Mutations in a minibinder against L-dopachrome isomerase

A proline lodged within a helix distinguishes this lysine-rich site on L-dopachrome isomerase from Protostomia. All structures were computed, and each change in binding reflects how a predictive model judged the variant's interface, not a measurement.

Target sequence: MPHFRLETNVSKSKVTPEILKKISAAVAKTLGKPESYVVVTIVPDQLMHWDGDDKPCGTATLMSIGSLGVEQNKKHAAVLYPLLKKELGIPDDRLYITFSDQSSSNVGYSGTTFQTILG

Starting binder, 68 residues: LTLDEAYELFIKNFESEEFLDELAEALKRTASPEEVAEFEEFLRDHKRRYFGPDEHAAEVRREKFGIN

Structure prediction before any mutation:
Amino acid sequence: MPHFRLETNVSKSKVTPEILKKISAAVAKTLGKPESYVVVTIVPDQLMHWDGDDKPCGTATLMSIGSLGVEQNKKHAAVLYPLLKKELGIPDDRLYITFSDQSSSNVGYSGTTFQTILG
Amino acid sequence: LTLDEAYELFIKNFESEEFLDELAEALKRTASPEEVAEFEEFLRDHKRRYFGPDEHAAEVRREKFGIN
């Protein structure tokens, strides 16, 4: 049910399956959810503009059913920003991460909703 | 202990300041000074944000937005 999606101007040649695995592990750990539930998407090579230049930048969404909130999101950001800077070279002041808390009724899976599955 | 292994252990243990301190010390025994310096800077940034998020936010507010 968690989904991390990053759009970035970073080249596809710098995005590897190993990077996705590291992000997946970090997302699972910081949310306190099984890693088998985590989906990571990186969309590289985007035409982007931030502060008048083409230096590395990005916009991301971390979607989850719960495990998001005022205090929790501070901890999620603290984990994700250094990891993305290290792995992809995105400076932490050139990246927005949107935390999207979804009701279980708003997330479908296997032909049903998580509200129906989880009750 | 390699630098790559240290990062893998960080991902599994980033909430434990004691473990991270021990991890950095272990890396000093097995890695180059350049690799140790890289990992220590990474951990310093993490610790500031994870364990002191309000102080870190105040610093960003002053430096990036000019607000006290």
């Amino acid at each position: 049910m968690p989904h991390f999606r990053l759009e970035t101007n970073v080249s596809k040649s710098k995005v590897t399956p190993e990077i996705l695995k590291k992000i997946s592990a970090a997302v699972a750990k910081t949310l306190g959810k099984p890693e088998s539930y985590v989906v990571v998407t990186i969309v590289p090579d985007q035409l982007m503009h931030w502060d008048g230049d083409d230096k590395p930048c990005g916009t991301a969404t971390l979607m989850s059913i719960g495990s998001l909130g005022v205090e929790q999101n501070k901890k999620h950001a603290a984990v994700l920003y250094p990891l993305l800077k290290k792995e992809l070279g995105i400076p932490d002041d050139r990246l927005y991460i949107t935390f999207s808390d979804q009701s279980s009724s708003n997330v479908g899976y296997s032909g049903t909703t998580f509200q129906t599955i989880l009750g | 202990l390699t630098l790559d292994e240290a990062y893998e252990l960080f991902i599994k243990n980033f909430e434990s300041e004691e473990f991270l301190d021990e991890l950095a010390e272990a890396l000093k025994r097995t890695a180059s000074p350049e690799e140790v310096a890289e990992f220590e800077e990474f951990l310093r940034d993490h610790k500031r944000r994870y364990f002191g998020p309000d102080e870190h936010a105040a610093e960003v507010r002053r430096e990036k937005f000019g607000i006290n």

Each variant was made from the best design so far, called the template, and compared with it. All mutations were in the binder.

Variant 1 combined I11->V, D54->N and K64->Q. I11, in helix 1, lay against target K22, A25 and A26, while D54 and K64, in helix 3, formed salt bridges with target K74 and D93, respectively. Predicted affinity fell sharply, and the binder could not be placed reliably. Losing a methyl group and two charge pairs may all have contributed.

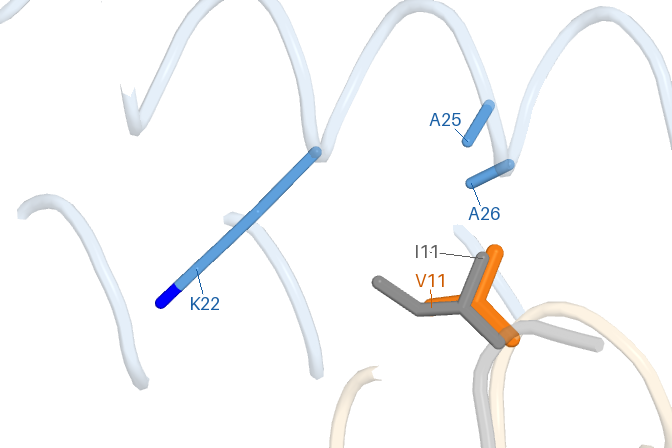
I11->V beside target K22, A25 and A26, with the old side chain gray, the new one orange and target residues blue. Each close-up shows one of several predicted models, with close polar atoms joined by dashes; the text follows the consensus of the predictions, so the two can differ.

Variant 2 carried F14->V, Y50->W and P53->L. The loop residue F14 covered target K29, T30 and V79. In helix 3, Y50 met target K75, A78 and V79, and P53 touched target K74. The set was predicted to weaken binding greatly. No dependable complex emerged, perhaps because both rings around target V79 had been altered.

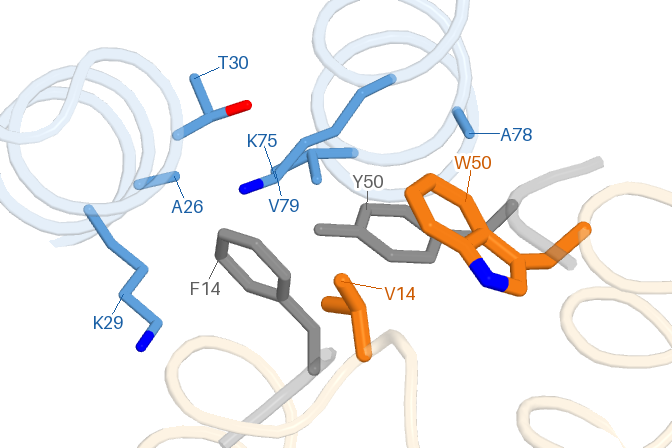
Y50->W and F14->V with target K29, T30, K75, A78 and V79.

Variant 3 paired F14->Q with Y50->W, replacing the same two rings on target V79. Predicted affinity dropped steeply, leaving the binding orientation uncertain. A polar amide may suit this greasy spot poorly, although the tryptophan could also have been responsible.

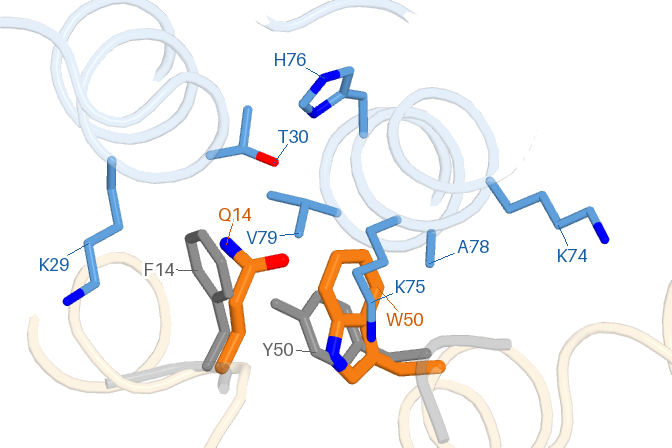
F14->Q and Y50->W, laid onto the template's pose, near target K29, T30, K75, A78 and V79.

Variant 4 introduced I11->K, F14->Y and R49->W. I11 and F14 adjoined target A26 and K29, respectively, and R49, in helix 3, touched target A78 and formed a salt bridge with target D92. These mutations were expected to hurt badly. With no trustworthy pose, repulsion between the new lysine and the target's lysines was only one possible cause.

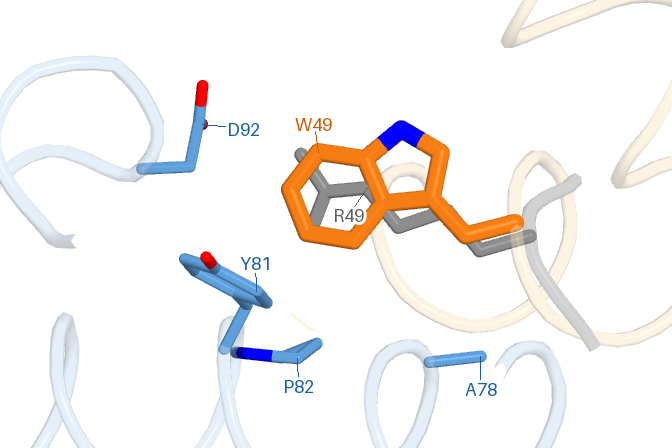
R49->W with target A78, Y81, P82 and D92.

Variant 5 comprised E15->W, F42->D and D54->E. E15, in the loop, paired with target K29, and D54 with target K74. F42, in helix 3, rested on target P82 and K86. Predicted affinity fell. E54 kept its salt bridge, and binder D42 and E38 both paired with target K86, but W15 found no stable partner and binder K12 lost its backbone hydrogen bond to target K29. The new charge pairs apparently did not repay the losses at target K29 and P82.

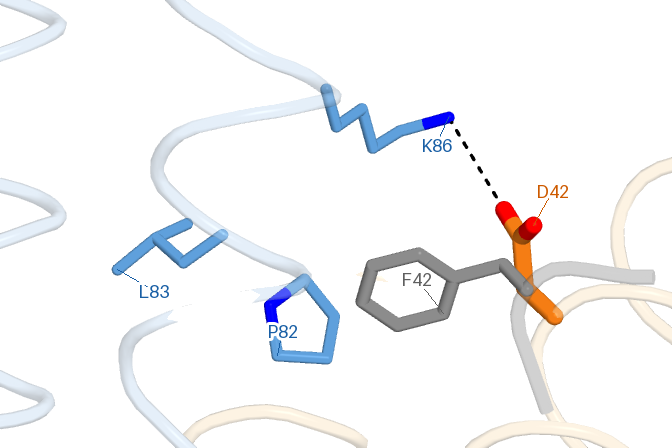
F42->D with target P82, L83 and K86.

Variant 6 contained N13->T, E15->K and R49->Q. N13 grazed target K29, while E15 and R49 held salt bridges to target K29 and D92, respectively. Binding was predicted to weaken severely, and no credible arrangement was found. Removing both pairs while bringing a positive charge toward target K29 was a plausible cause.

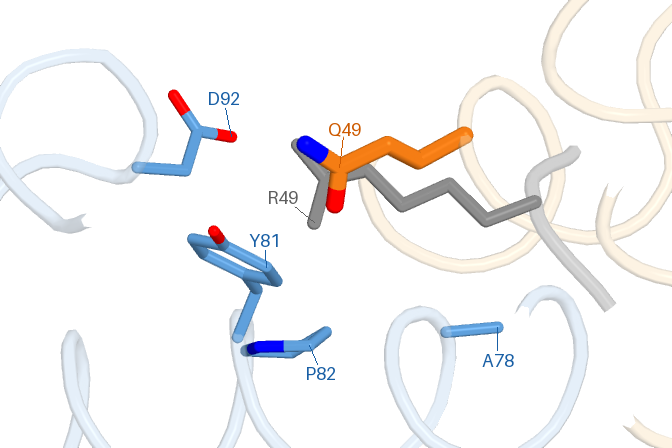
R49->Q, laid onto the template's pose, near target A78, Y81, P82 and D92.

Variant 7 changed only F10->W, in helix 1, where the phenylalanine had no consistent target contact. Predicted affinity rose sharply, and this became the template. W10 reached target V79 and L83, suggesting that the larger indole spanned a gap to hydrophobic surface that the phenyl ring could not cover.

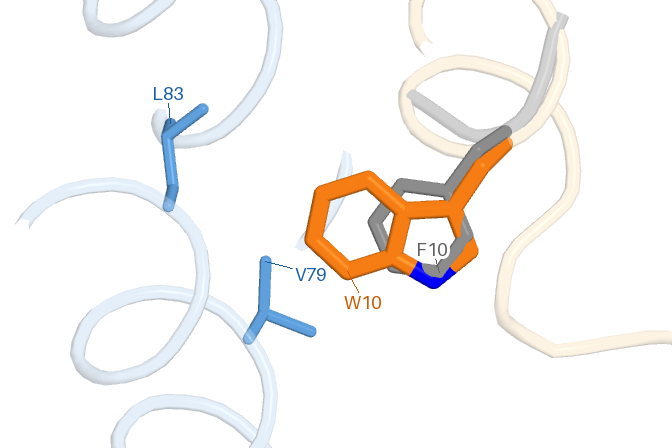
F10->W with target V79 and L83.

Variant 8 joined K12->E to P53->A. The backbone of K12 was hydrogen-bonded to target K29, and P53 touched target K74. The pair was predicted to weaken binding. E12 preserved the bond, which needed no particular side chain, whereas A53 made no lasting contact. That small loss was not clearly the explanation.

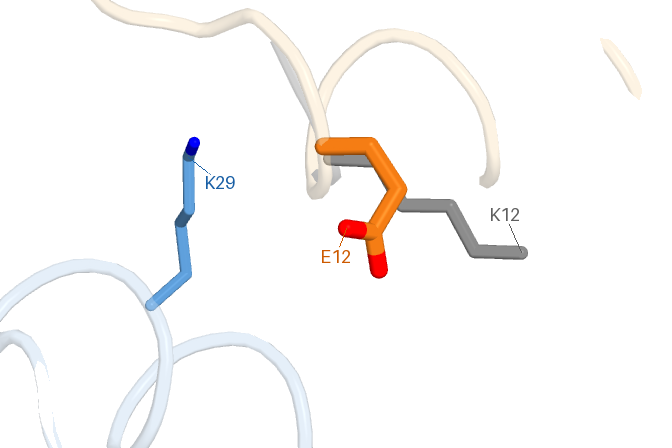
K12->E beside target K29.

Variant 9 made the single mutation F14->D, removing the ring from target K29, T30 and V79. Predicted affinity fell steeply. D14 had no persistent contact, despite its potential to pair with lysine. The backbone bond to target K29 passed from binder K12 to N13, while binder F42 met target K86 and binder D45 paired with target K85. These gains did not compensate, implying that position 14 needed nonpolar bulk.

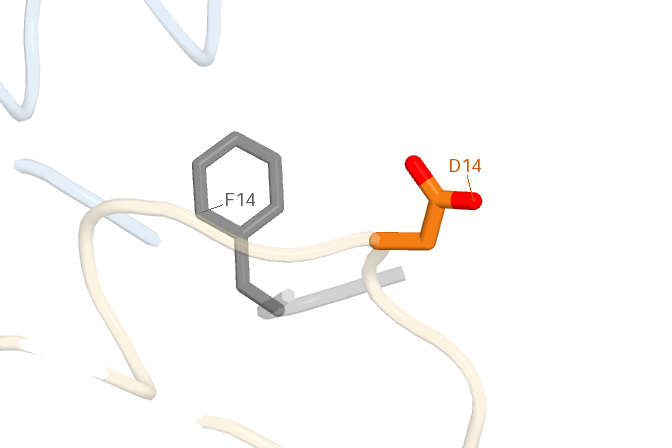
F14->D, with the old binder laid onto the new pose and no target residue near enough to draw.

Variant 10 brought together H46->R and K64->V in helix 3. H46 only brushed target A78, and K64 formed a salt bridge with target D93. The combination was expected to hurt greatly and yielded no reliable pose. Either the broken pair or a new charge beside nonpolar surface could have been responsible.

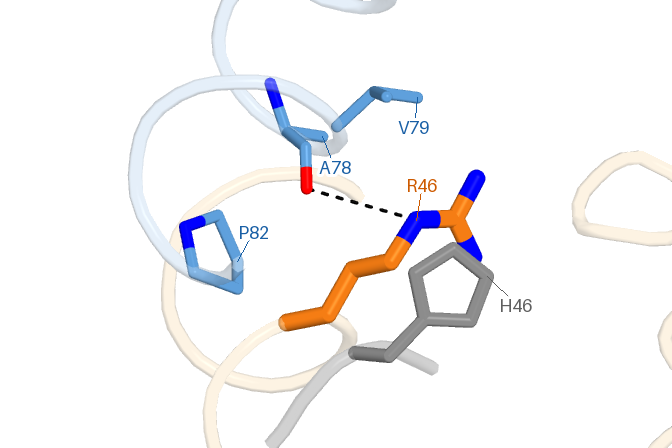
H46->R near target A78, V79 and P82.

Variant 11 carried F14->W, F42->W and R49->P. The phenylalanines lay on target V79 and P82, respectively, and R49 paired with target D92. Binding was predicted to weaken drastically, with the binder's placement unresolved. Proline may have disrupted helix 3, and the bulkier rings may have crowded the interface.

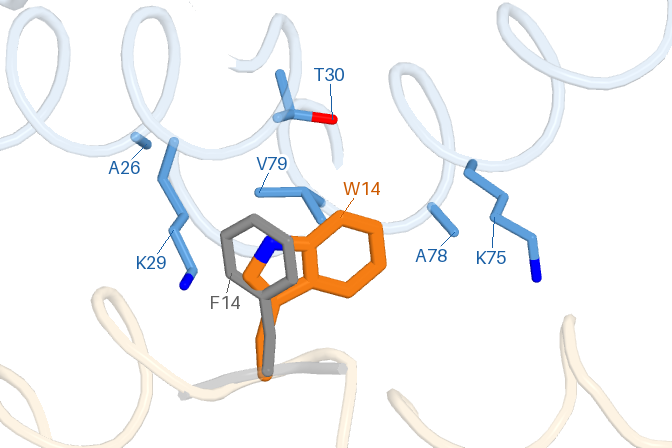
F14->W, laid onto the template's pose, near target K29, T30 and V79.

Variant 12 combined H46->F and R49->Y. Both old residues touched target A78, H46 only faintly, and R49 also paired with target D92. Predicted affinity rose, and both mutations entered the template. F46 covered target A78 and V79, while Y49 lay on target A78 and P82 and hydrogen-bonded to target D92. Binder F42 gained target K86 and D45 paired with target K85, although I11 lost target A26 and P53 lost target K74. Broader aromatic coverage of the helix probably outweighed the lost salt bridge.

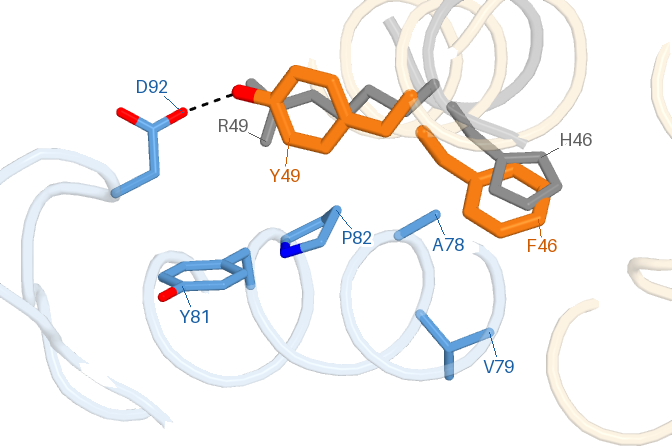
R49->Y and H46->F with target A78, V79, Y81, P82 and D92.

Variant 13 introduced F42->Y and F46->D. F42 contacted target P82 and K86, and F46 target A78 and V79. A large fall in predicted affinity followed, without a convincing complex. Burying a carboxylate against alanine and valine would be costly, though the added hydroxyl might also have interfered.

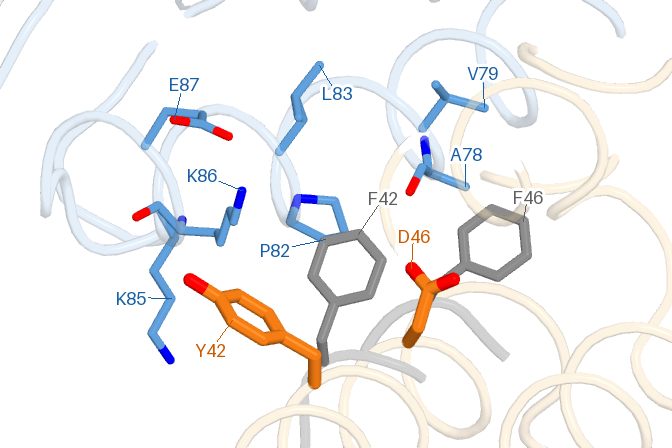
F42->Y and F46->D, laid onto the template's pose, near target A78, V79, P82 and K86.

Variant 14 paired F14->M with F42->E. F14 sat on target K29, T30 and V79, and F42 on target P82 and K86. The mutations were predicted to weaken binding markedly. M14 lost target T30, and E42 kept only target K86. Binder I11 regained target A26, but W10 came away from target V79 and L83, suggesting that the two rings had helped seat the tryptophan.

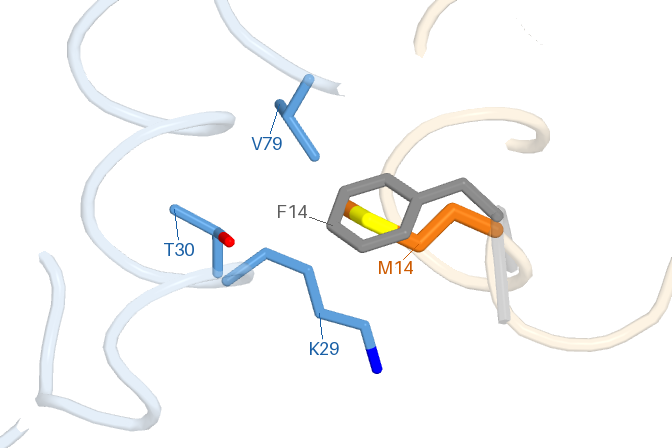
F14->M with target K29, T30 and V79.

Variant 15 comprised E8->W in helix 1, P53->A in helix 3 and I67->L in a loop, none of which had stable target contacts in the template. The set was predicted to strengthen binding, and all three were carried forward. W8 hydrogen-bonded to target E18 and lay against target K21, K22 and A25. Binder D4 paired with target K22, and I11 recovered target A26. Because A53 and L67 made no steady contact, an indole resting on the lysines' hydrocarbon stems was the likeliest cause, though it was not tested alone.

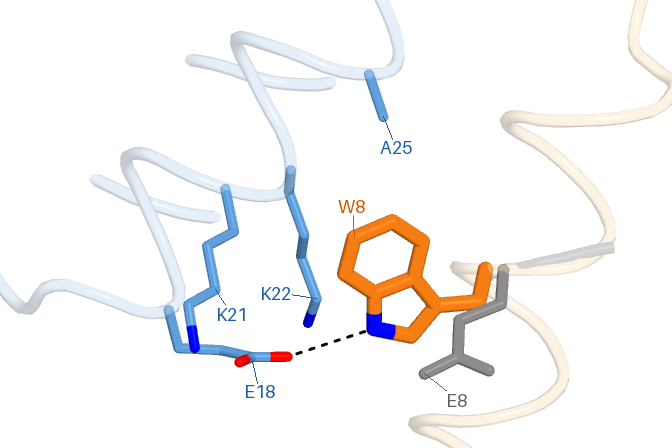
E8->W with target E18, K21, K22 and A25.

Variant 16 contained F46->G, Y49->F and Y50->Q. All three rings touched target A78. F46 and Y50 also shared target V79, Y50 reached target K75, and Y49 met target P82 and D92. Predicted affinity fell heavily. G46 only skimmed target A78 and P82, and Q50 retained just target A78. F49 added target Y81 but lost the hydrogen bond to target D92, which binder D45 now approached with like charge. Uncovering target V79 probably contributed.

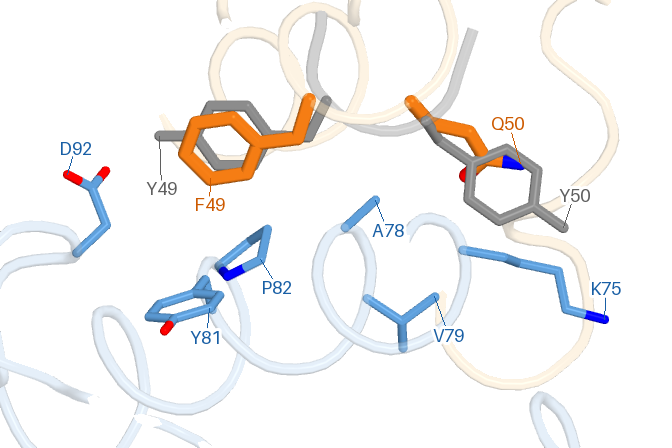
Y49->F and Y50->Q with target K75, A78, V79, Y81, P82 and D92.

Variant 17 carried W8->Y, D45->W and F46->A. W8 spanned target E18, K21, K22 and A25, D45 paired with target K85, and F46 covered target A78 and V79. These mutations were expected to hurt. Y8 still contacted target E18 and K22 but lost the other two, W45 hardly reached target K85, and A46 touched only target P82. Binder W10 gained target P82 and Y49 pressed against target D92, apparently too little to offset the lost coverage and salt bridge.

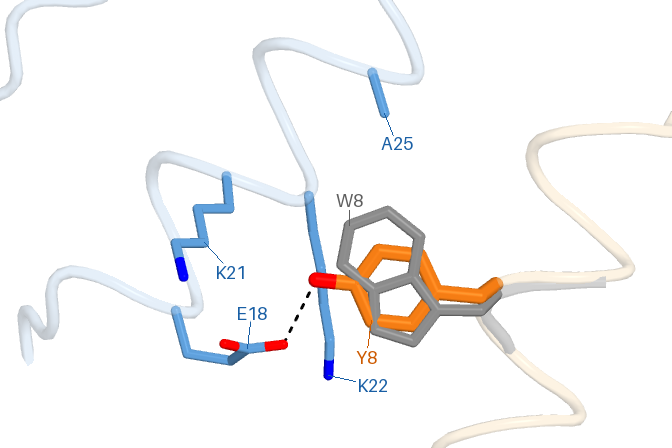
W8->Y with target E18, K21, K22 and A25.

Variant 18 changed only F42->M, at the ring lying on target P82 and K86. Predicted affinity fell sharply. M42 kept target P82 but lost target K86, which paired with binder E38, and binder W10 and F46 both gained target P82. The contacts did not fully explain so large a loss, but a flexible chain may have filled this space less well than a phenyl ring.

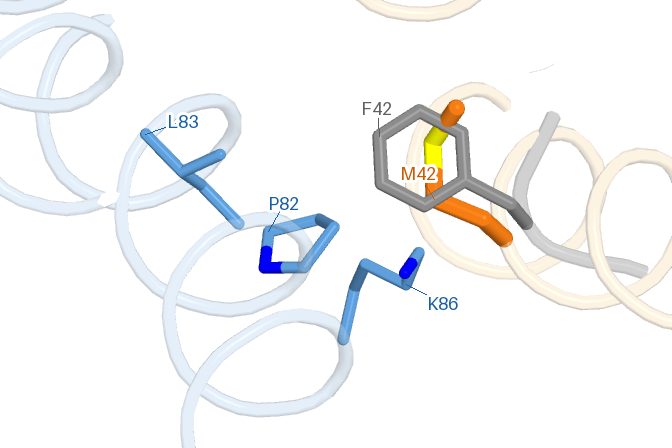
F42->M with target P82, L83 and K86.

The best design was variant 15, carrying E8->W, F10->W, H46->F, R49->Y, P53->A and I67->L. Its modelled interface was confident, and its predicted binding was far stronger than that of the starting binder.

Final sequence: LTLDEAYWLWIKNFESEEFLDELAEALKRTASPEEVAEFEEFLRDFKRYYFGADEHAAEVRREKFGLN

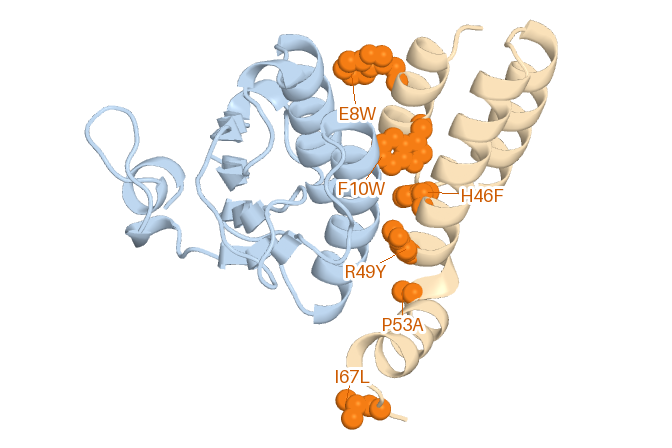
The final complex, with the target pale blue, the binder pale orange and side chains differing from the start as orange spheres.

The predictions favored aromatic coverage of target A78, V79, P82 and L83, supplied by binder W10, F14, F42, F46, Y49 and Y50. Single mutations supported tryptophan at position 10 and phenylalanine at 14 and 42. Combined mutations pointed to phenylalanine at 46, tyrosine at 49, whose hydroxyl could bond to target D92, and tryptophan at 8, which joined I11 around target K22 and A25. At the rim, the favored design paired binder D4, E15 and D45 with target K22, K29 and K85, respectively, and binder K64 with target D93, although none of these pairs was tested separately.

The predictions argued against trading the central rings for small, flexible or charged side chains, including acids placed near the target's lysines. Extra bulk was not enough either, since every variant with tryptophan at 14, 42 or 50 fared poorly, albeit alongside other mutations. New rings were favored chiefly where they reached target surface that had been left uncovered.